Side-chain changes in a minibinder against a Flavobacteriaceae Roadblock/LAMTOR2 domain-containing protein

A lone cysteine, set among leucines and methionines where a helix runs beside a β-strand, marked the site on the target, a Roadblock/LAMTOR2 domain-containing protein from Flavobacteriaceae. All structures were computed, and every effect on binding was judged from a predicted interface rather than measured.

Target sequence: MIDIEQIKADTGANIVIIVDNYGTIINSTETEYVKNFALMTESAFSMCDALLKDMTNNNLEQLIAKSKESLFIANRLDENSIILITTDNLSKFGLLLKHMNSIKNK

Starting binder, 83 residues: EMLVIDATARPAPDNPNEYIVPMRFREAPEDDPDDDGGSPYIGSATIRMPRSVVLAILGLLDPEPPETEAVDFTIYLVPRDNN

Predicted complex (target, then binder):
């Protein structure tokens, strides 16, 4: 069982969401205005997965989008789900990566 | 190796609900994602991206009015260890 509230507390994330392969929210730390966000996140992950397969013949494990003021991190959890984290605290990038890598299928 | 995408999203001049996103692709070591030291670009593409997808990548939960400014972002695609 993934404790997304603990992940949010440990990482300082704004939102932690688990979505299935159809963009449906399995669990979320927020309840308002997140359905479209979750759907678009799954769409972005699938598009990047297809791109990575086309360019390098590899499956996507982790998608990181870094902008000037924000981080968007989506990890494959298992065959059926993705965990998404967003934060505007760029100084914790390395810690977030370590934490995200530790929560893969154990 | 991870795939790195350097992207600039700019509002589409002919459709306020779309962004035009030129992208340049390069590879980087998985254990040093900040090392962009001299890896050559291996390709480029320009795509149209729905405004809602761009806003989601930037972490914006609610739609906002159309923007006229370009937004730069870097996407890191980390592959699964076994193909």
């Amino acid at each position: 069982m993934i404790d997304i509230e603990q992940i949010k507390a440990d990482t300082g994330a704004n939102i932690v969401i688990i979505v299935d392969n159809y963009g449906t929210i399995i669990n979320s730390t927020e309840t308002e205005y997140v359905k479209n966000f979750a759907l678009m996140t799954e769409s972005a992950f699938s598009m990047c997965d297809a791109l990575l397969k086309d360019m390098t013949n590899n499956n996507l494990e982790q998608l990181i989008a870094k902008s000037k003021e924000s981080l968007f991190i989506a990890n494959r959890l298992d065959e059926n789900s993705i965990i998404l984290i967003t934060t505007d605290n760029l100084s914790k990038f390395g810690l977030l990566l370590k934490h995200m890598n530790s929560i893969k299928n154990k | 190796e991870m795939l790195v995408i350097d992207a600039t999203a700019r509002p589409a001049p002919d459709n306020p609900n779309e962004y035009i996103v030129p992208m340049r692709f390069r590879e980087a070591p998985e254990d040093d994602p900040d090392d962009d030291g001299g890896s050559p670009y291996i390709g480029s593409a320009t795509i149209r991206m729905p405004r809602s997808v761009v806003l989601a990548i930037l972490g914006l939960l609610d739609p906002e009015p159309p923007e006229t400014e370009a937004v730069d972002f870097t996407i890191y695609l980390v592959p699964r260890d076994n193909n």

The binder's fourth strand paired with the target strand spanning Glu61 to Lys66, through backbone hydrogen bonds from binder Thr74, Tyr76 and Val78. Its first helix lay against target Phe37 and Met40, while binder Leu3, Phe25 and Ile42 gathered around target Met55.

Round 1 combined I47M and L77M, with no appreciable predicted effect on stability. Binder position 47, in the third strand, only grazed target Met47 with either side chain. On the fourth strand, Leu77 had contacted target Cys48, Leu52, Leu60 and Leu63; methionine kept Cys48 and Leu60, and binder Tyr76 gained target Phe93. A flexible hydrophobic residue seemed tolerable here, but the parent sequence stayed as it was.

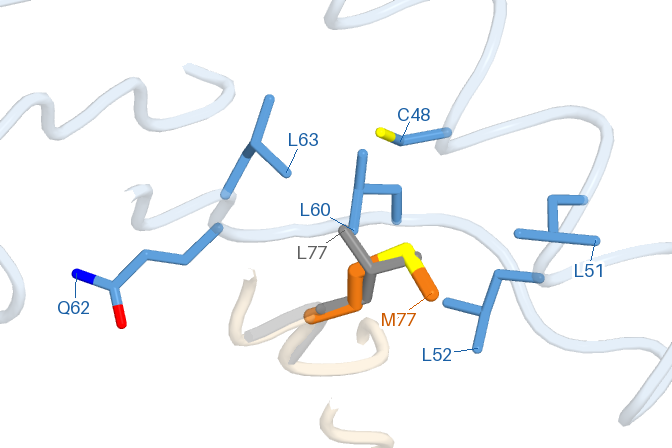
L77M, with the old side chain in gray, the new one in orange, and target residues including Cys48, Leu52, Leu60 and Leu63 in blue. Only one of the repeated predictions is pictured each time, with dashes for its possible hydrogen bonds; the text follows the consensus of the predictions, so the two can differ.

Round 2, F73L with L77K, gave a large predicted loss. Binder Phe73 had rested on target Ser67, and Leu77 in the pocket around target Cys48, but the variant could not be placed reliably. Burying a charge among leucines was a plausible cause, although the two changes were not separated.

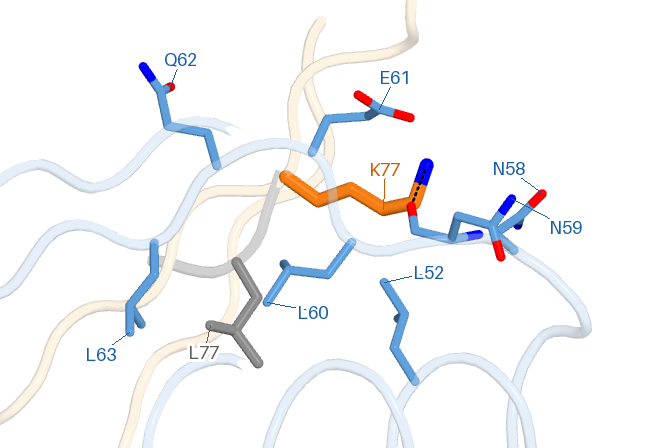
L77K with target residues including Leu52, Leu60 and Leu63.

In round 3, L77F was predicted to destabilize the complex. The ring reached the same four target residues as leucine, but binder Leu3 lost target Leu52 and Met55, and binder Phe25 lost target Leu51. The extra bulk may have displaced neighboring strands, despite new contacts elsewhere with target Leu51 and Met47.

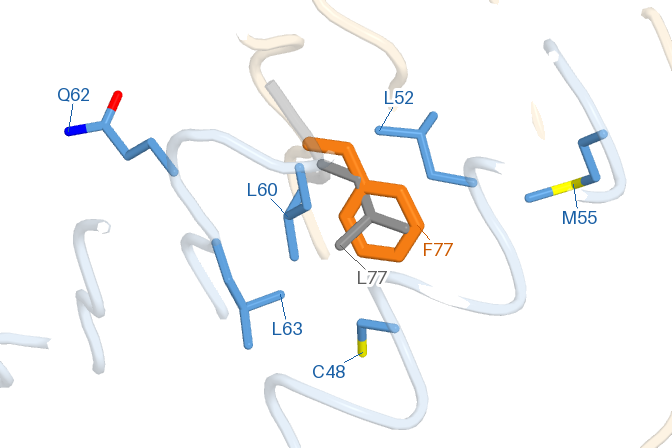
L77F with target residues including Cys48, Leu52, Met55 and Leu63.

Round 4 introduced V53K, a predicted gain that entered the parent sequence. In the first helix, Val53 had touched target Met40, whereas lysine lay against target Met47, presumably through its long hydrocarbon stem. Binder Ala56 gained target Ala44, and binder Ile57 gained target Met47 and Phe72, while binder Phe25, Ile42 and Ser52 each gave up a contact. No salt bridge to the lysine appeared, so the benefit may have come from a reseated helix.

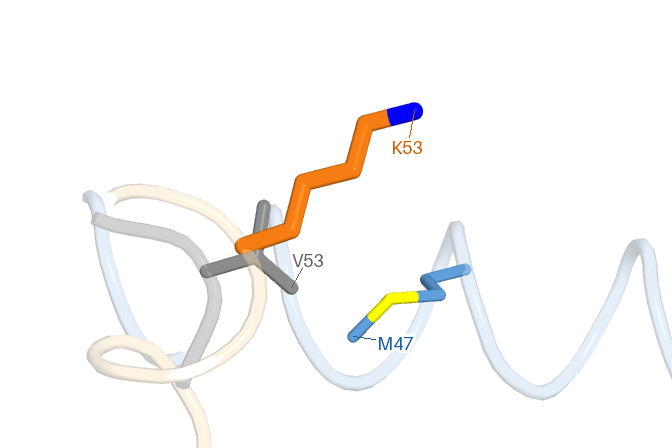
V53K beside target Met47, with the old binder laid onto the new pose.

Round 5 paired D34M with L77P and was predicted to destabilize the complex severely. Binder Asp34, in a loop, had only brushed target Phe93, while Leu77 had occupied the pocket; afterward no dependable pose emerged. Proline lacks an amide hydrogen and fits poorly in strands, making it the likelier cause, though it was not tested alone.

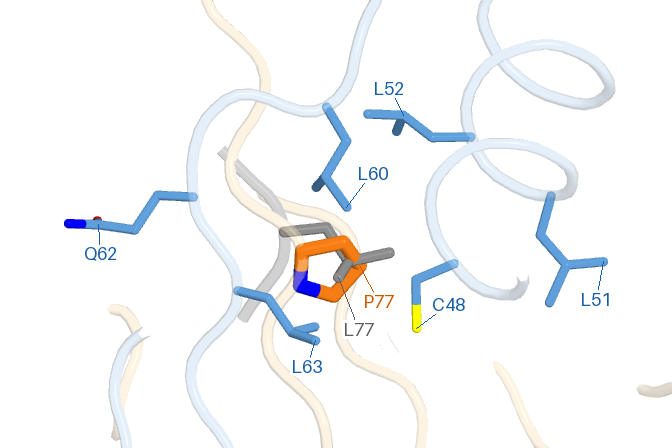
L77P with target residues including Cys48, Leu52, Gln62 and Leu63.

F73W, in round 6, brought a large predicted loss. Tryptophan still met target Ser67 from the fourth strand, but binder Lys53, Ala56 and Ile57 lost target Met47, Ala44 and Phe72, respectively. The altered ring shape may have disturbed how the binder supported its helix.

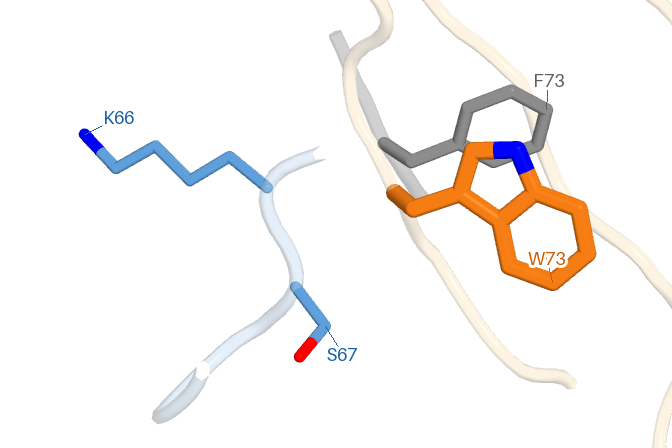
F73W beside target Lys66 and Ser67.

In round 7, L77I was predicted to destabilize the complex greatly. Leucine's contacts with target Cys48, Leu52 and Leu60 gave way to an uncertain placement of the binder. Isoleucine matches leucine in size and is also hydrophobic, but branches nearer the backbone, suggesting that the pocket was sensitive to shape.

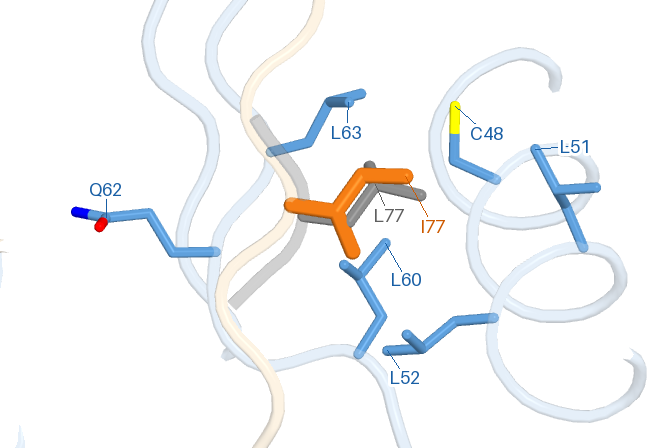
L77I with target residues including Cys48, Leu52 and Leu60.

Round 8 joined L61S to R80K, for a predicted loss. In the helix, binder Leu61 had packed against target Ala65, Ser70, Leu71 and Phe72, with a backbone hydrogen bond to Ser70; serine held no lasting contact. Binder Lys80 kept the backbone hydrogen bond to target Asn59 but lost arginine's packing there. Removal of the leucine looked more consequential, although either change could have contributed.

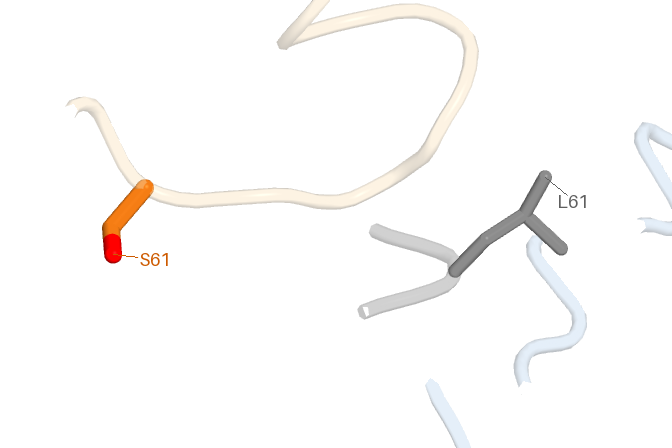
L61S, with the old binder laid onto the new pose and no target residue near enough to draw.

A large predicted loss followed F73S in round 9. Serine scarcely reached target Lys66 and Ser67, and the binder helix lost contacts with target Ala44, Leu71 and Phe72. Since both a larger and a smaller residue loosened the helix contacts, Phe73 may have served as a closely fitted support.

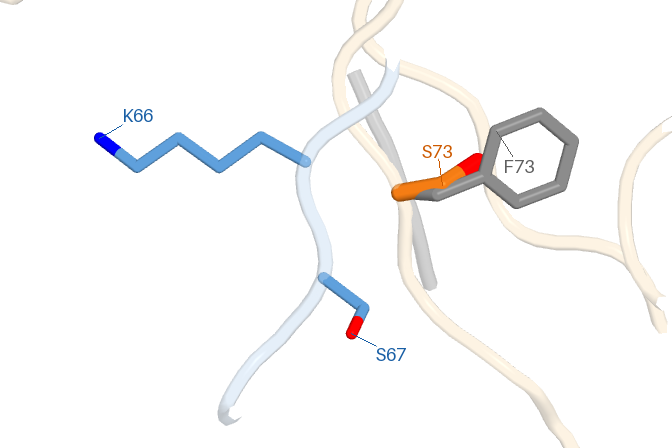
F73S beside target Lys66 and Ser67.

Round 10 tested F25M, which was predicted to destabilize the complex strongly. This second-strand position still touched target Met55, but binder Leu3, Ala56 and Ile57 lost target Leu52, Ala44 and Phe72, respectively. The aromatic ring may have organized the binder's surface in a way a flexible chain could not.

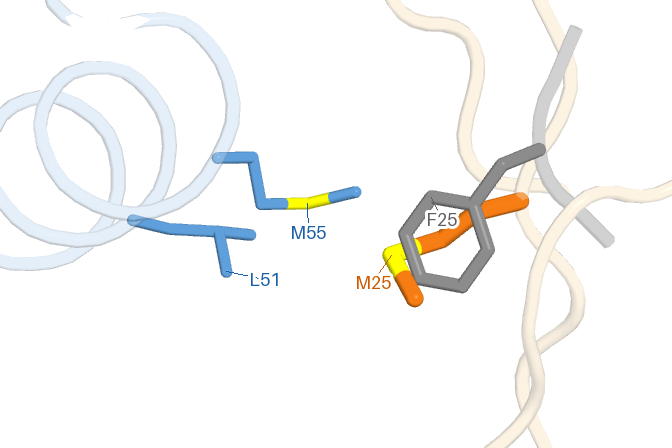
F25M beside target Leu51 and Met55.

In round 11, L61F produced a predicted loss. Phenylalanine lay on target Ser67 and Ser70, giving up leucine's contacts with target Ala65, Leu71 and Phe72 and the hydrogen bond. The helix gained target Thr86 but lost Ala44 and Met47, suggesting that the ring did not fit where leucine had.

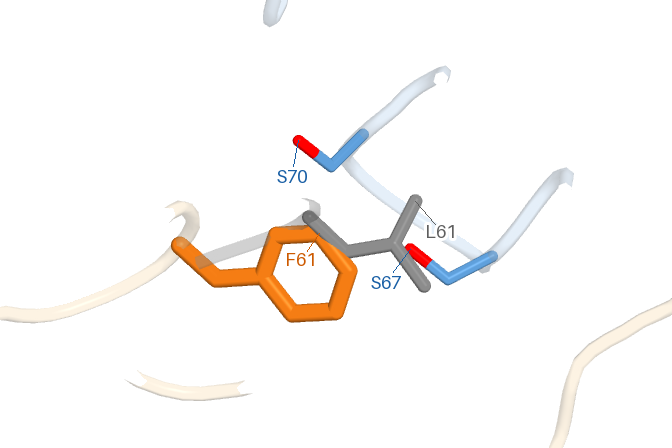
L61F beside target Ser67 and Ser70, with the old binder laid onto the new pose.

The change in round 12, F25L, gave a large predicted loss. Contact with target Met55 again survived, yet binder Leu3 lost that residue, and the helix lost its Ala56 and Ile57 contacts with target Ala44 and Phe72. As with methionine, hydrophobicity alone apparently could not replace the ring.

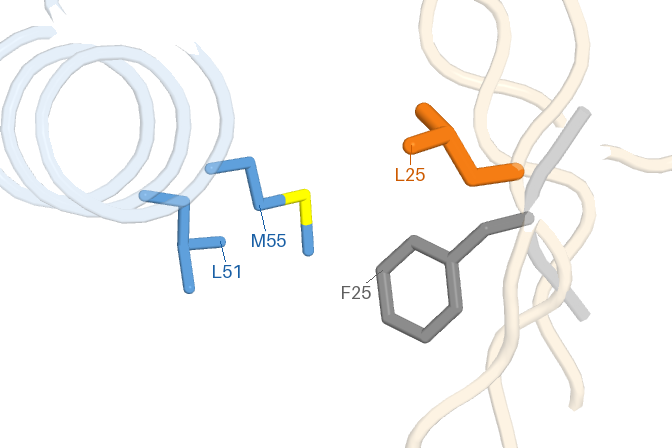
F25L beside target Leu51 and Met55.

L61G was predicted to destabilize the complex in round 13. Glycine kept none of leucine's contacts, and the helix lost packing on target Ala44 and Met47, although binder Lys53 gained a hydrogen bond to target Ser43. Together with the serine and phenylalanine variants, this pointed to a need for a medium-sized aliphatic anchor.

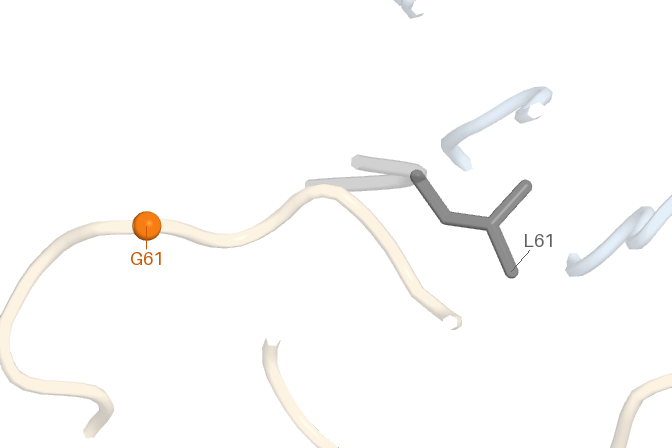
L61G, with the old binder laid onto the new pose and no target residue near enough to draw.

Round 14 combined D34I and I75L, which were predicted to stabilize the complex and were both carried forward. Binder Ile34 packed against target Phe93, which aspartate had only skimmed. On the fourth strand, Leu75 settled onto target Leu63 and Ala65, where isoleucine had made marginal contact. Either improvement in hydrophobic packing could have accounted for the gain. Some contacts disappeared, including that of binder Phe73 with target Ser67, so that contact alone probably did not explain the importance of Phe73.

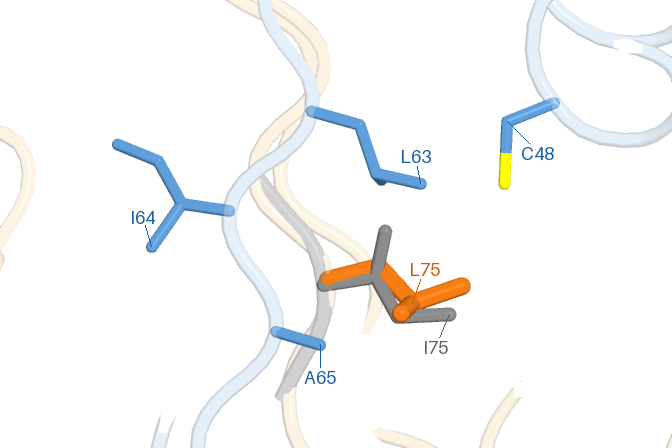
I75L with target Cys48, Leu63, Ile64 and Ala65.

In round 15, L60F in the binder helix led to a predicted loss. Leucine had nestled among target Phe37, Met40, Phe72 and Leu84, whereas phenylalanine only grazed Phe37, and binder Leu61 also lost target Phe72. The ring was probably too bulky for this second hydrophobic pocket.

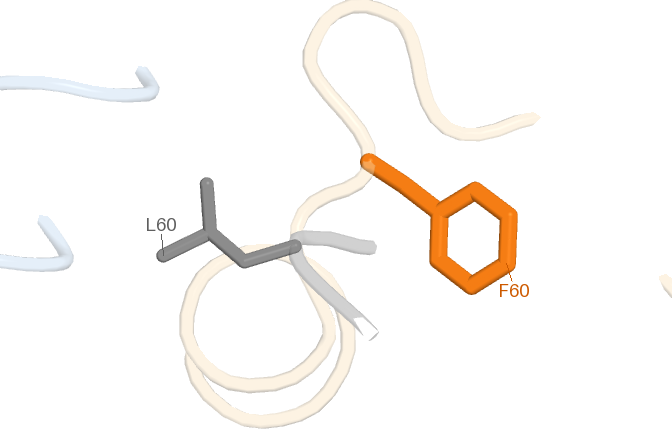
L60F, with the old binder laid onto the new pose and no target residue near enough to draw.

Round 16, L60G, was predicted to destabilize the complex. Only a faint contact with target Phe37 remained at this position, and binder Ile57 and Leu61 lost target Met47 and Ala65, respectively, despite new contacts elsewhere along the helix. Glycine presumably left the pocket empty and may also have made the helix less rigid.

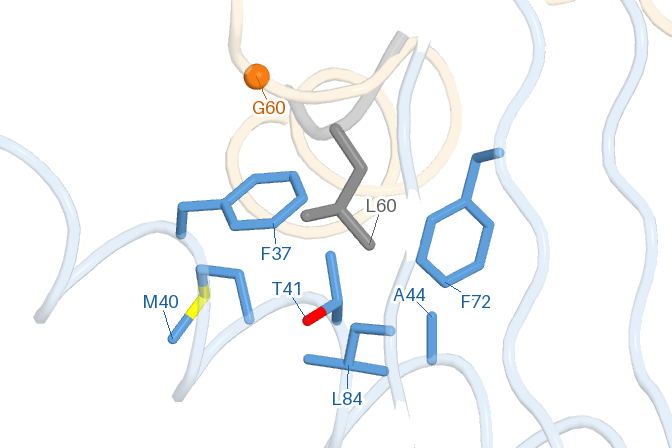
L60G with target residues including Phe37, Met40, Phe72 and Leu84.

With A56P, round 17 yielded a predicted gain and a new parent sequence. Proline retained alanine's contacts with target Met40 and Ala44 and added Ser43, while binder Leu61 lost its packing on target Ser70. Proline often disrupts helices, but here its compact ring may have filled space against the target helix.

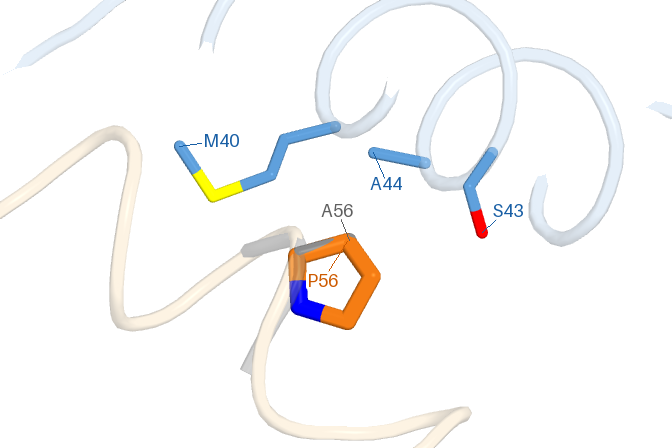
A56P with target Met40, Ser43 and Ala44.

Round 18 made the change L77Q, a large predicted loss. Leucine had contacted target Cys48, Leu52, Leu60 and Leu63, and with glutamine no reliable pose was found. A polar amide would probably lack hydrogen-bond partners in this pocket, suggesting that even uncharged polarity was costly.

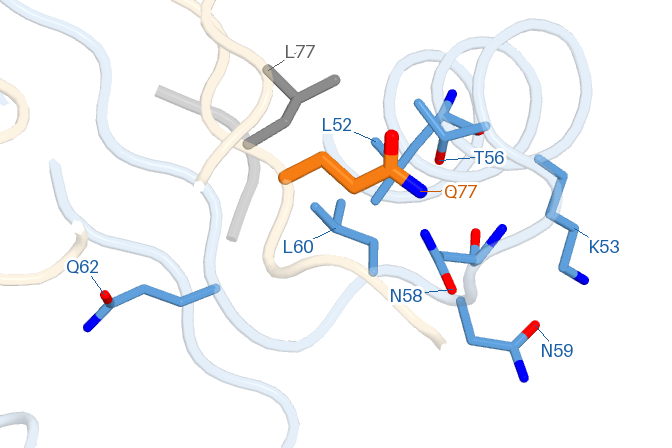
L77Q, laid onto the earlier design's pose, with target residues including Leu52, Asn58 and Leu60.

The best design was the parent sequence from round 17, carrying D34I, V53K, A56P and I75L. It represented a large predicted gain over the start, and its interface was modelled with confidence.

Final binder: EMLVIDATARPAPDNPNEYIVPMRFREAPEDDPIDDGGSPYIGSATIRMPRSKVLPILGLLDPEPPETEAVDFTLYLVPRDNN

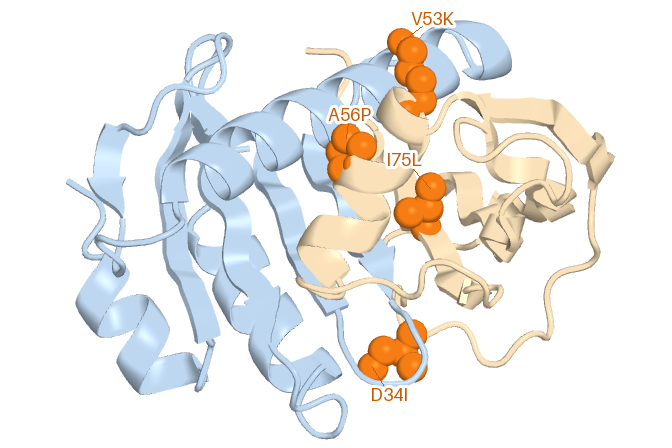
The final complex, with the target in pale blue, the binder in pale orange and the side chains that differ from the start as orange spheres.

Overall, the predictions favored a binder strand paired with target Glu61 to Lys66 and flanked by closely fitted hydrophobic side chains. Leucine suited binder position 77 in the target's Cys48 pocket, where methionine also appeared tolerable. Leucine was likewise preferred at binder position 60, between target Phe37 and Phe72, and at 61, beside target Ala65 and Leu71. Phenylalanine was favored at binder positions 25 and 73, possibly for structural support. Against the target helix, the models preferred binder Lys53 on Met47 and binder Pro56 on Met40, Ser43 and Ala44. Binder Ile34 and Leu75 were favored as a pair, covering target Phe93, Leu63 and Ala65. The predictions argued against polar, β-branched or aromatic residues at binder position 77, and probably lysine or proline there, against glycine or phenylalanine at 60 and 61, and against replacing either ring at 25 or 73.